Swapping residues in a nanobody against a YbaB/EbfC family protein

The target is a YbaB/EbfC family DNA-binding protein from Pseudonocardiaceae. The site spans two helices and a neighbouring strand, with exposed hydrophobic side chains bordered by charged ones.

Target sequence: MDSPYEEEVSKLLAELKEQREKVSGAVDDMHAVRETVVSKNKMLKATVDGQGKLVELEFRGDRWRDLSPAELSAIVVEVVTGAQEKSRGIVTELASALAPEGVNVSELLSEKPDIDALFPDIDKMWRSFNE

Starting nanobody: QVQLVESGGGLVQAGGSLRLSCAASGATSRLRRMTWFRQAPGKEREFVAAVYLPVGLTTYLPSVKGRFTISRDNAKNTVYLQMSSLKPEDTAVYYCGGAVRGLSTDPDGYDYWGQGTQVTVSS

The two are predicted to dock like this:
């Protein structure tokens, strides 16, 4: 290609490809999120993944057996909700930090994000620019 | 293999400041996140601050936000924790953790640990 903009467009395409790789790695890291909350009395521990799904609920020691069902249930809800808020916060913060990179934030935060839909179509942009 | 070495701890009066350093060496390109944790006697290791290395996103424990600042020097593979307005409650051994994947604040999500550096804040 011998257009007067060839060097500038090539640099832009290289930057976009680098950005795509950075975002893809971040999406992988979002999927690997594990957030944990331990109750104040240290009897319960909840762990959730990057989508907020409960992955583990651990009852520590024997003293939780001394709690009424209502007390125990309240602690379970507290630790699960707390872990979910932590996970959402981190994933949301990273998603917001990626927005200046031209990433589709709505797709990124969807339940099953489509990696290809997160980015502009680089080849289509290149063809449009050369028209 | 990544090695992490903390430094900069010490004794300081309440209201004072300290700057902690965590120098990383070895296969450092694998690191995705570097994080400061702290552990006071009889307590579990507590998340303090992290930097997510690909984009520089920083995250803080709410009780230290505004007083502590995490930063990095990519040329030296070093992460710093600038601690200001220190309180006796900040007394702990501070640990640097490194993760090759994920965005966890849970210590179990970290692959590499330093030896720790003691911070003592006198009243």
């Amino acid at each position: 290609m011998d257009s007067p903009y060839e060097e500038e467009v090539s640099k832009l395409l290289a930057e976009l490809k680098e950005q795509r790789e950075k975002v893809s790695g971040a999406v992988d890291d979002m999927h690997a999120v594990r957030e944990t909350v331990v109750s104040k009395n240290k009897m319960l521990k909840a762990t959730v993944d990057g989508q907020g799904k409960l992955v583990e609920l651990e009852f520590r020691g024997d003293r939780w057996r001394d709690l009424s069902p209502a007390e125990l249930s309240a602690i379970v809800v507290e630790v699960v909700t707390g872990a979910q808020e932590k996970s959402r916060g981190i994933v949301t913060e990273l998603a917001s930090a990626l927005a200046p990179e031209g990433v589709n934030v709505s797709e990124l935060l969807s339940e099953k994000p489509d990696i290809d839909a997160l980015f502009p179509d680089i080849d289509k942009m290149w063809r449009s620019f050369n028209e | 293999q990544v090695q992490l070495v903390e430094s900069g701890g010490g004794l300081v009066q309440a209201g004072g400041s300290l700057r902690l350093s965590c120098a990383a060496s070895g296969a450092t390109s694998r690191l995705r996140r570097m994080t400061w944790f702290r552990q006071a006697p009889g307590k579990e290791r507590e998340f303090v601050a992290a930097v997510y290395l690909p984009v520089g996103l920083t995250t803080y424990l709410p009780s230290v936000k505004g007083r502590f600042t995490i930063s990095r020097d990519n040329a030296k593979n070093t992460v710093y924790l600038q601690m200001s307005s220190l309180k006796p409650e900040d007394t702990a051994v501070y640990y640097c953790g490194g993760a090759v994947r994920g965005l966890s604040t849970d210590p179990d999500g970290y692959d590499y640990w330093g030896q720790g550096t003691q911070v003592t804040v006198s009243s």

Numbering runs sequentially along each chain, with no antibody scheme. Every structure and binding effect here is a prediction, and none has been measured. Each variant is built on the baseline, meaning the best design so far, and compared with it. Swaps always refer to the binder.

The first variant is L103I in CDR3, where leucine packs against the target's hydrophobic V33, I90 and L94. The swap is predicted to be neutral and is not kept. Isoleucine reaches the same residues, so this patch seems to accept either shape.

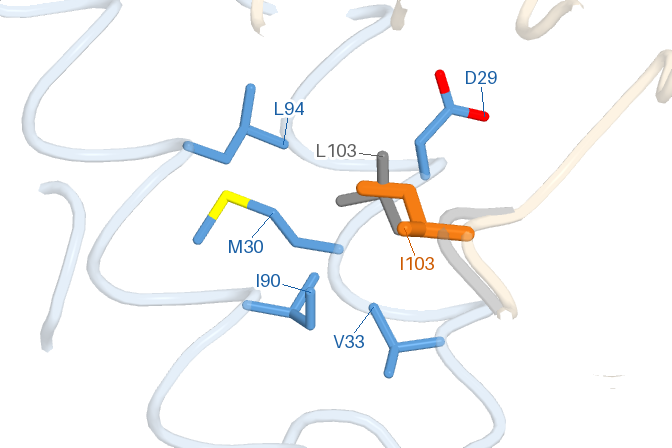
L103I near target V33, I90 and L94, with the old side chain gray, the new one orange and target residues blue. Only one of the repeated predictions is pictured each time, with dashes for its possible hydrogen bonds; the text follows the consensus of the predictions, so the two can differ.

R32L changes a CDR1 arginine that forms a salt bridge with target D29, lies against G25 and hydrogen bonds to its backbone. This variant ranks far lower, and no reliable complex emerges. Leucine has neither the charge nor the hydrogen bond donors, which suggests that these polar links help position the binder.

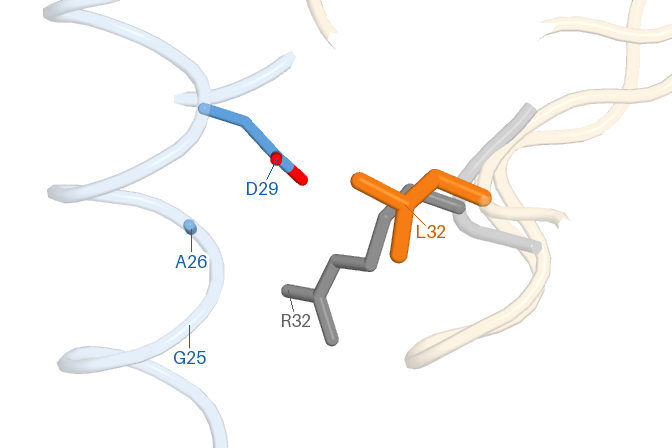
R32L beside target G25, A26 and D29.

In Y52W/S104R, the CDR2 tyrosine being replaced hydrogen bonds to target D29 and contacts A26, D29 and L94, while the CDR3 serine bonds to the backbone of target R34. Predicted binding is much worse, with no dependable pose. Tryptophan lacks the hydroxyl, and arginine brings bulk and positive charge near another arginine, so either could be responsible.

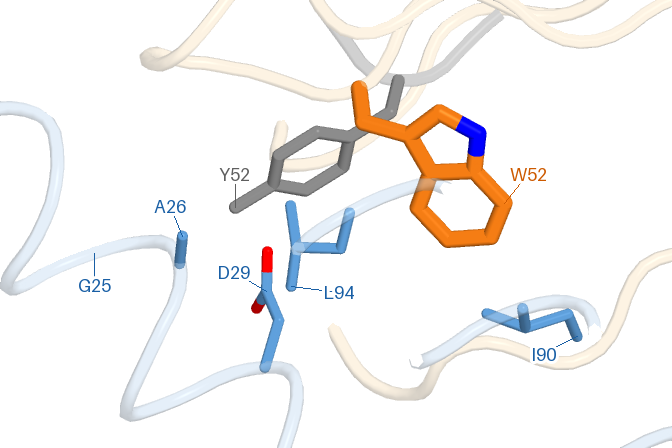
Y52W among target A26, D29 and L94.

L103P/S104D alters both the leucine on the hydrophobic patch and the serine bonded to target R34. The pair is predicted to be strongly deleterious, and the binder finds no convincing placement. Proline may distort the loop, or aspartate may be a poor partner for the target backbone.

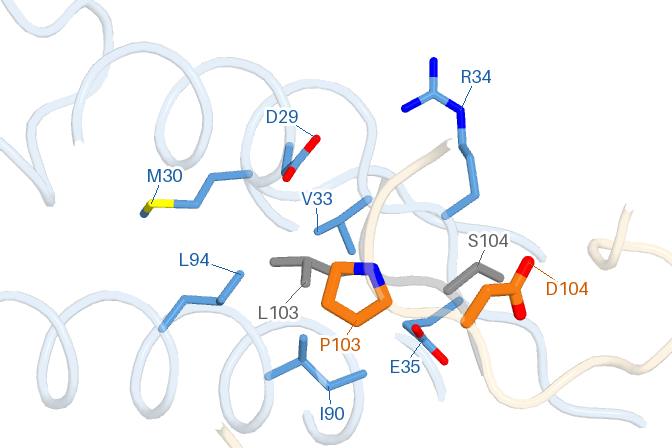
L103P/S104D with target V33, R34, I90 and L94.

L103W/S104Y puts aromatic rings at those same positions, facing the patch and the R34 backbone. It ranks lower. W103 touches target V33 and I90 but misses L94, while Y104 rests on V33 and R34 and bonds to the A32 backbone instead. Binder D106 also loses its hydrogen bond to target T36, hinting that the added bulk displaces the loop.

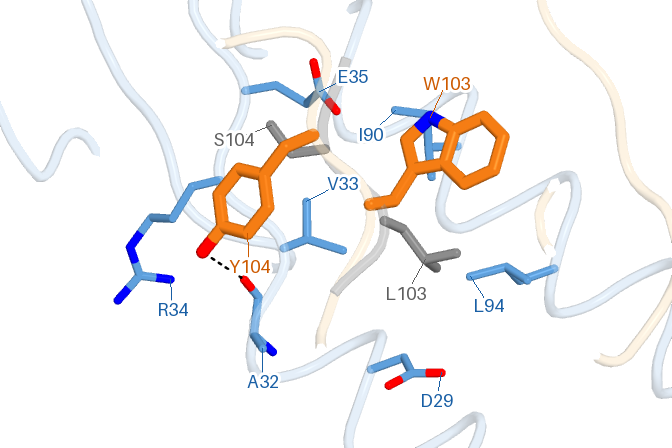
L103W/S104Y near target A32, V33, R34 and I90.

L103A trims the side chain lying on target V33, I90 and L94 to a methyl group. The result is a far poorer predicted binder without a trustworthy pose. Since this swap comes alone, it is good evidence that the position needs enough nonpolar surface to cover the patch.

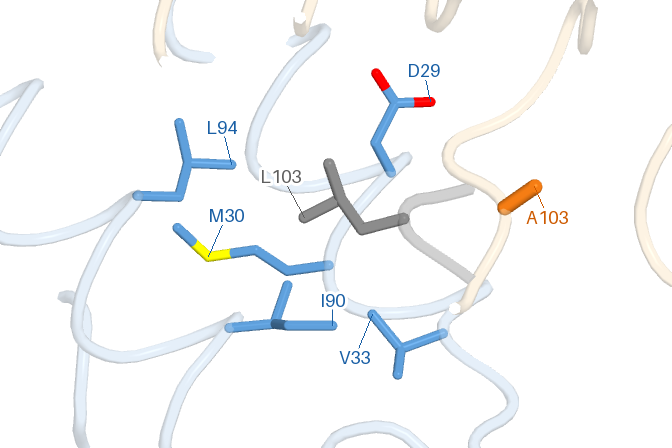
L103A laid onto the earlier design's pose, near target V33, I90 and L94.

Over in CDR2, L57Y replaces a leucine that sits against target E93 and L94. The variant is predicted to bind worse. Tyrosine keeps contact with E93 and adds a hydrogen bond to it, but leaves L94. An exposed hydrogen bond competes with water and probably cannot repay the lost hydrophobic packing.

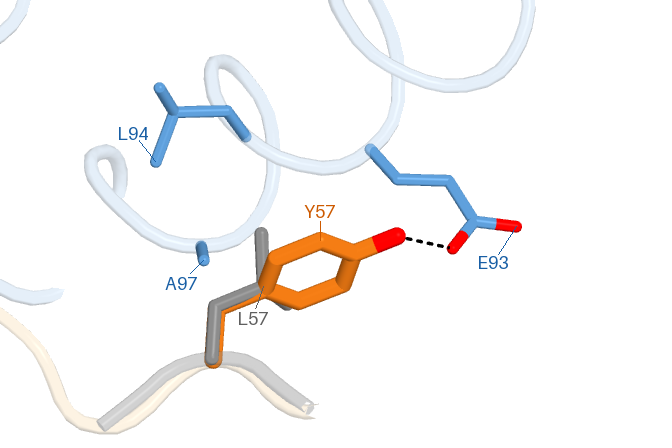
L57Y beside target E93, L94 and A97.

T105Q/D106A changes the CDR3 stretch along the target's strand. Binder T105 contacts E35 and bonds to it through both backbone and side chain, and binder D106 touches and bonds to T36. The pair is predicted to be deleterious. Q105 only grazes target E35 and K86, and A106 hardly reaches T36. The short polar originals seem better matched to the strand, though their contributions cannot be separated.

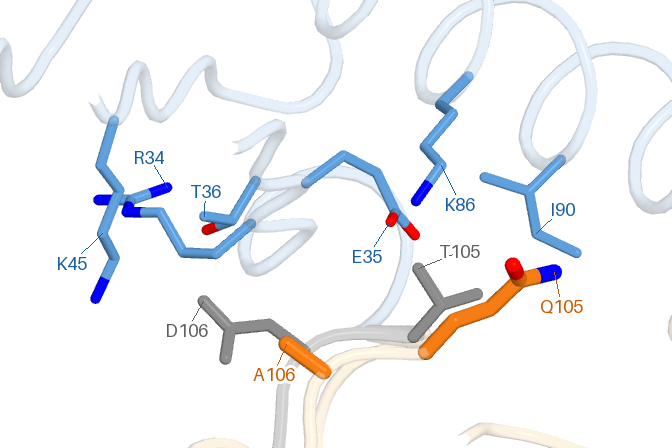
T105Q/D106A with target E35, T36 and K86.

L57P/T59V swaps the leucine on target E93 and L94 together with a CDR2 threonine that just brushes E93. It ranks much lower, and its placement is unresolved. Proline could remove packing and disturb the CDR2 backbone, but valine may share the blame.

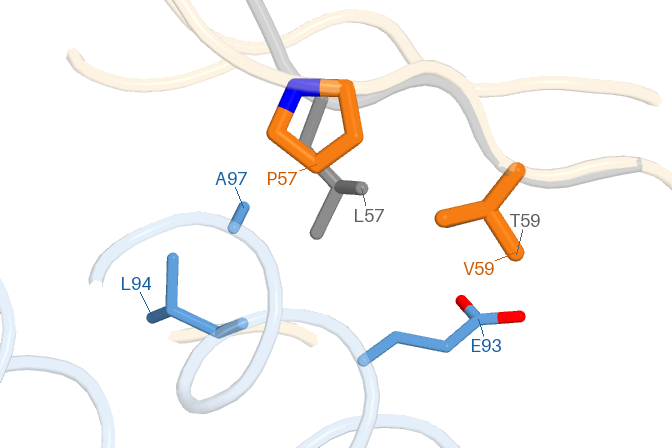
L57P/T59V laid onto the earlier design's pose, near target E93, L94 and A97.

R33L/T59F involves residues with little contact: binder R33 in CDR1 skims target I90, and T59 skims E93. This variant is predicted to bind better and becomes the baseline. L33 has no consistent target contact, whereas F59 packs against I90 and E93. The ring plausibly extends the hydrophobic interface, although removing the arginine could also help.

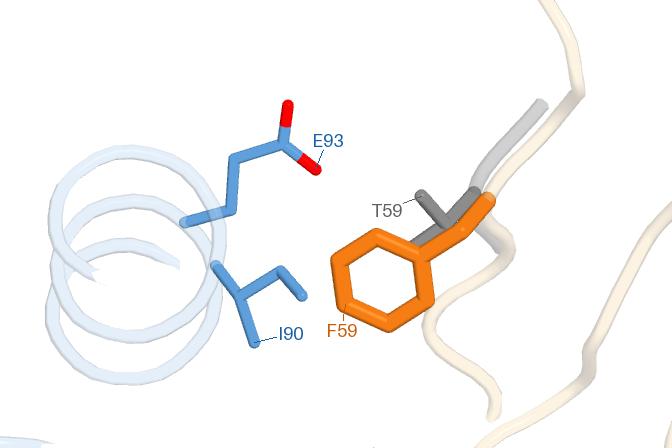
T59F beside target I90 and E93.

On that baseline, G109K adds a side chain to a CDR3 glycine that has no lasting contact with the target. The ranking is essentially unchanged, so glycine stays. K109 leans on target R34, while binder L103 gains contact with D29 and loses L94. Bringing like charges together may offset any benefit from the extra packing.

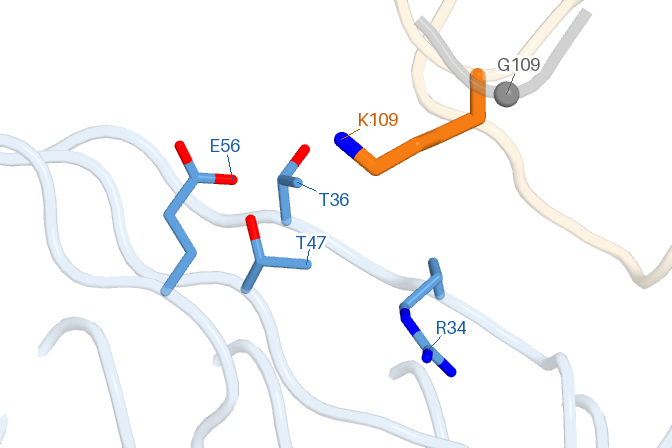
G109K near target R34, T36 and E56.

Y52H/L103K changes the tyrosine that bonds to target D29 and touches L94, plus the leucine on V33, I90 and L94, which in this baseline also pairs backbone to backbone with R34. Predicted binding is far worse, and no credible pose remains. Burying lysine's charge on the patch is probably costly, and the shorter histidine may fall short of D29.

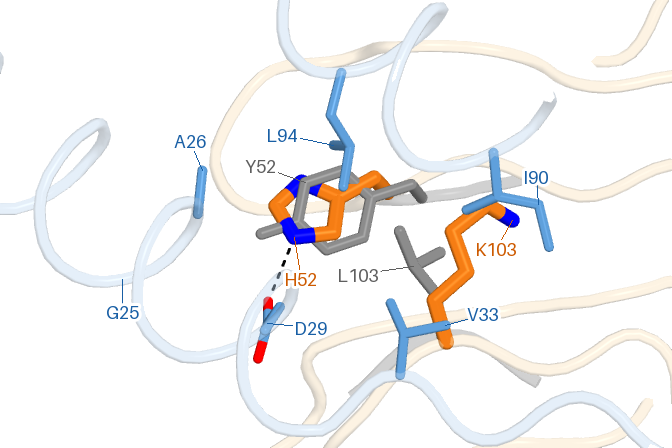
Y52H/L103K with target D29, V33, I90 and L94.

L103I returns, now alongside R33L/T59F, again replacing the leucine that covers the patch and pairs with the R34 backbone. This time it is predicted to be beneficial and is carried forward. I103 retains the backbone bond and packs on target I90, but no longer on V33 or L94, so the contacts do not explain the gain. Beta-branched isoleucine may favor a strand-like backbone here. The earlier neutral result suggests that its value depends on the surrounding residues.

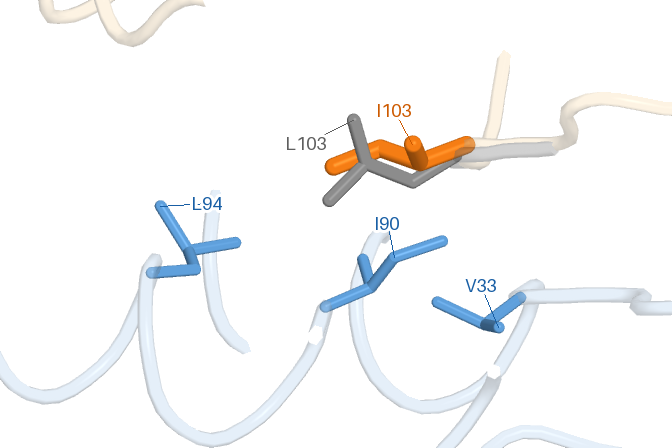
L103I beside target V33, I90 and L94.

R32L/S104T removes the arginine holding target G25 and D29 and adds a methyl to the serine bonded to the R34 backbone. It is a poorer predicted binder than the new baseline. T104 preserves that bond, but L32 merely rests on D29. Binder I103 picks up target D29 and V33, while binder V55 loses K22, R101 loses A32 and G102 loses its backbone bond to D29. Arginine loss is the likelier cause, given how R32L fares alone.

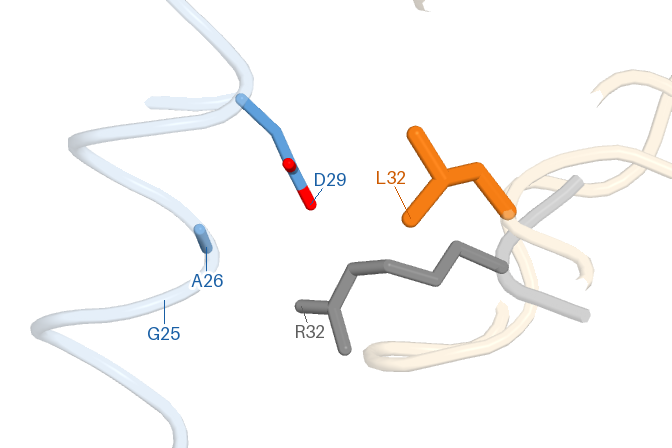
R32L near target G25, A26 and D29.

G102N/D106Q replaces the CDR3 glycine whose backbone bonds to target D29 and the aspartate bonded to T36. The variant ranks lower. N102 makes only glancing contact with target A32 and R34, and Q106 touches T36 without a hydrogen bond. Binder I103 gains contact with target D29 and V33 and a backbone bond to A32, but binder R32, V55 and R101 lose packing on D29, K22 and A32, respectively. The loop appears to resettle less favorably, and either swap could be behind it.

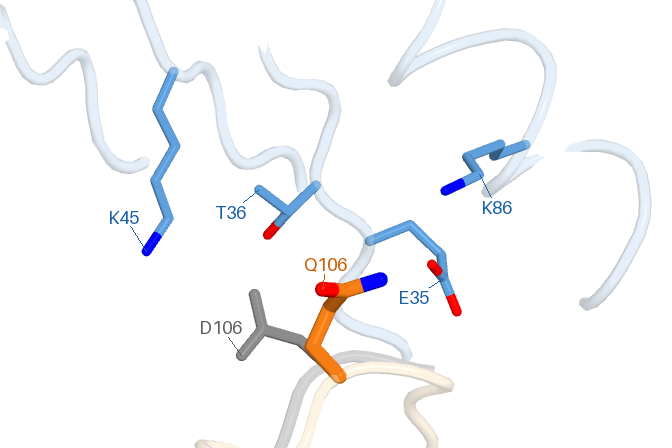
D106Q with target E35, T36 and K45.

R32L/R101Q removes the arginine on target G25 and D29 along with a CDR3 arginine that forms a salt bridge with D28 and lies against A32. The predicted effect is strongly deleterious. L32 keeps only its packing on D29, and Q101 scarcely touches A32. Binder I103 gains target D29 and V33, but binder G102 loses its bond to D29. Leaving both aspartates without their positive partners is a likely reason, though R101Q is never tested alone.

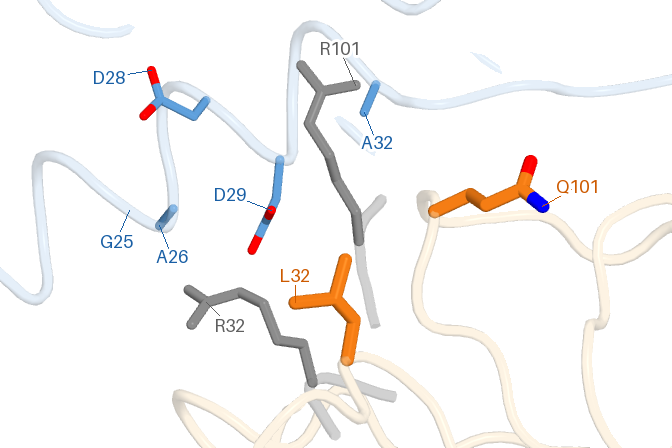
R32L/R101Q near target G25, D28, D29 and A32.

The best design overall is R33L/T59F/L103I. It ranks higher than the starting nanobody, and its modelled interface is moderately confident.

Final sequence: QVQLVESGGGLVQAGGSLRLSCAASGATSRLRLMTWFRQAPGKEREFVAAVYLPVGLTFYLPSVKGRFTISRDNAKNTVYLQMSSLKPEDTAVYYCGGAVRGISTDPDGYDYWGQGTQVTVSS

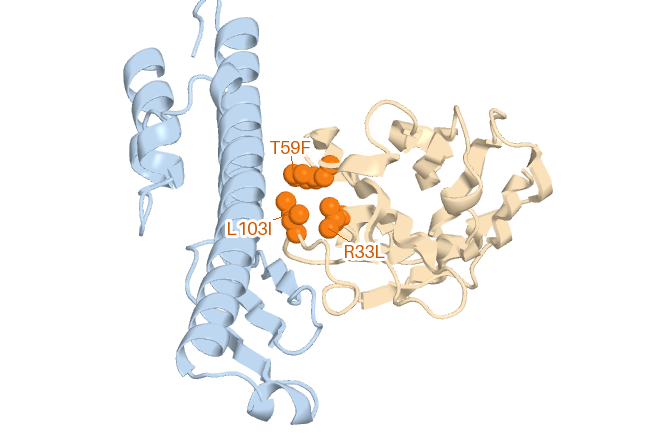
The final complex, with the target pale blue, the binder pale orange and side chains that differ from the start as orange spheres.

The predictions favor a binder that meets the target's acidic D28 and D29 with positive charge and hydrogen bonds. Arginine at binder position 32 has the clearest support. R101, Y52 and G102 also serve this area, though the evidence for them comes from paired swaps. On the hydrophobic face around target I90 and L94, the favored residues are isoleucine or leucine at 103, leucine at 57 and phenylalanine at 59, the last tested only with L33. Along target R34 to T36, the models prefer the short polar S104, T105 and D106, which keep their hydrogen bonds to the strand.

The predictions argue against removing R32, shrinking 103 to alanine or trading the packing at 57 for a tyrosine hydrogen bond. With less certainty, they also discourage proline at 57 or 103, lysine at 103, and bulky rings at 103 and 104 together.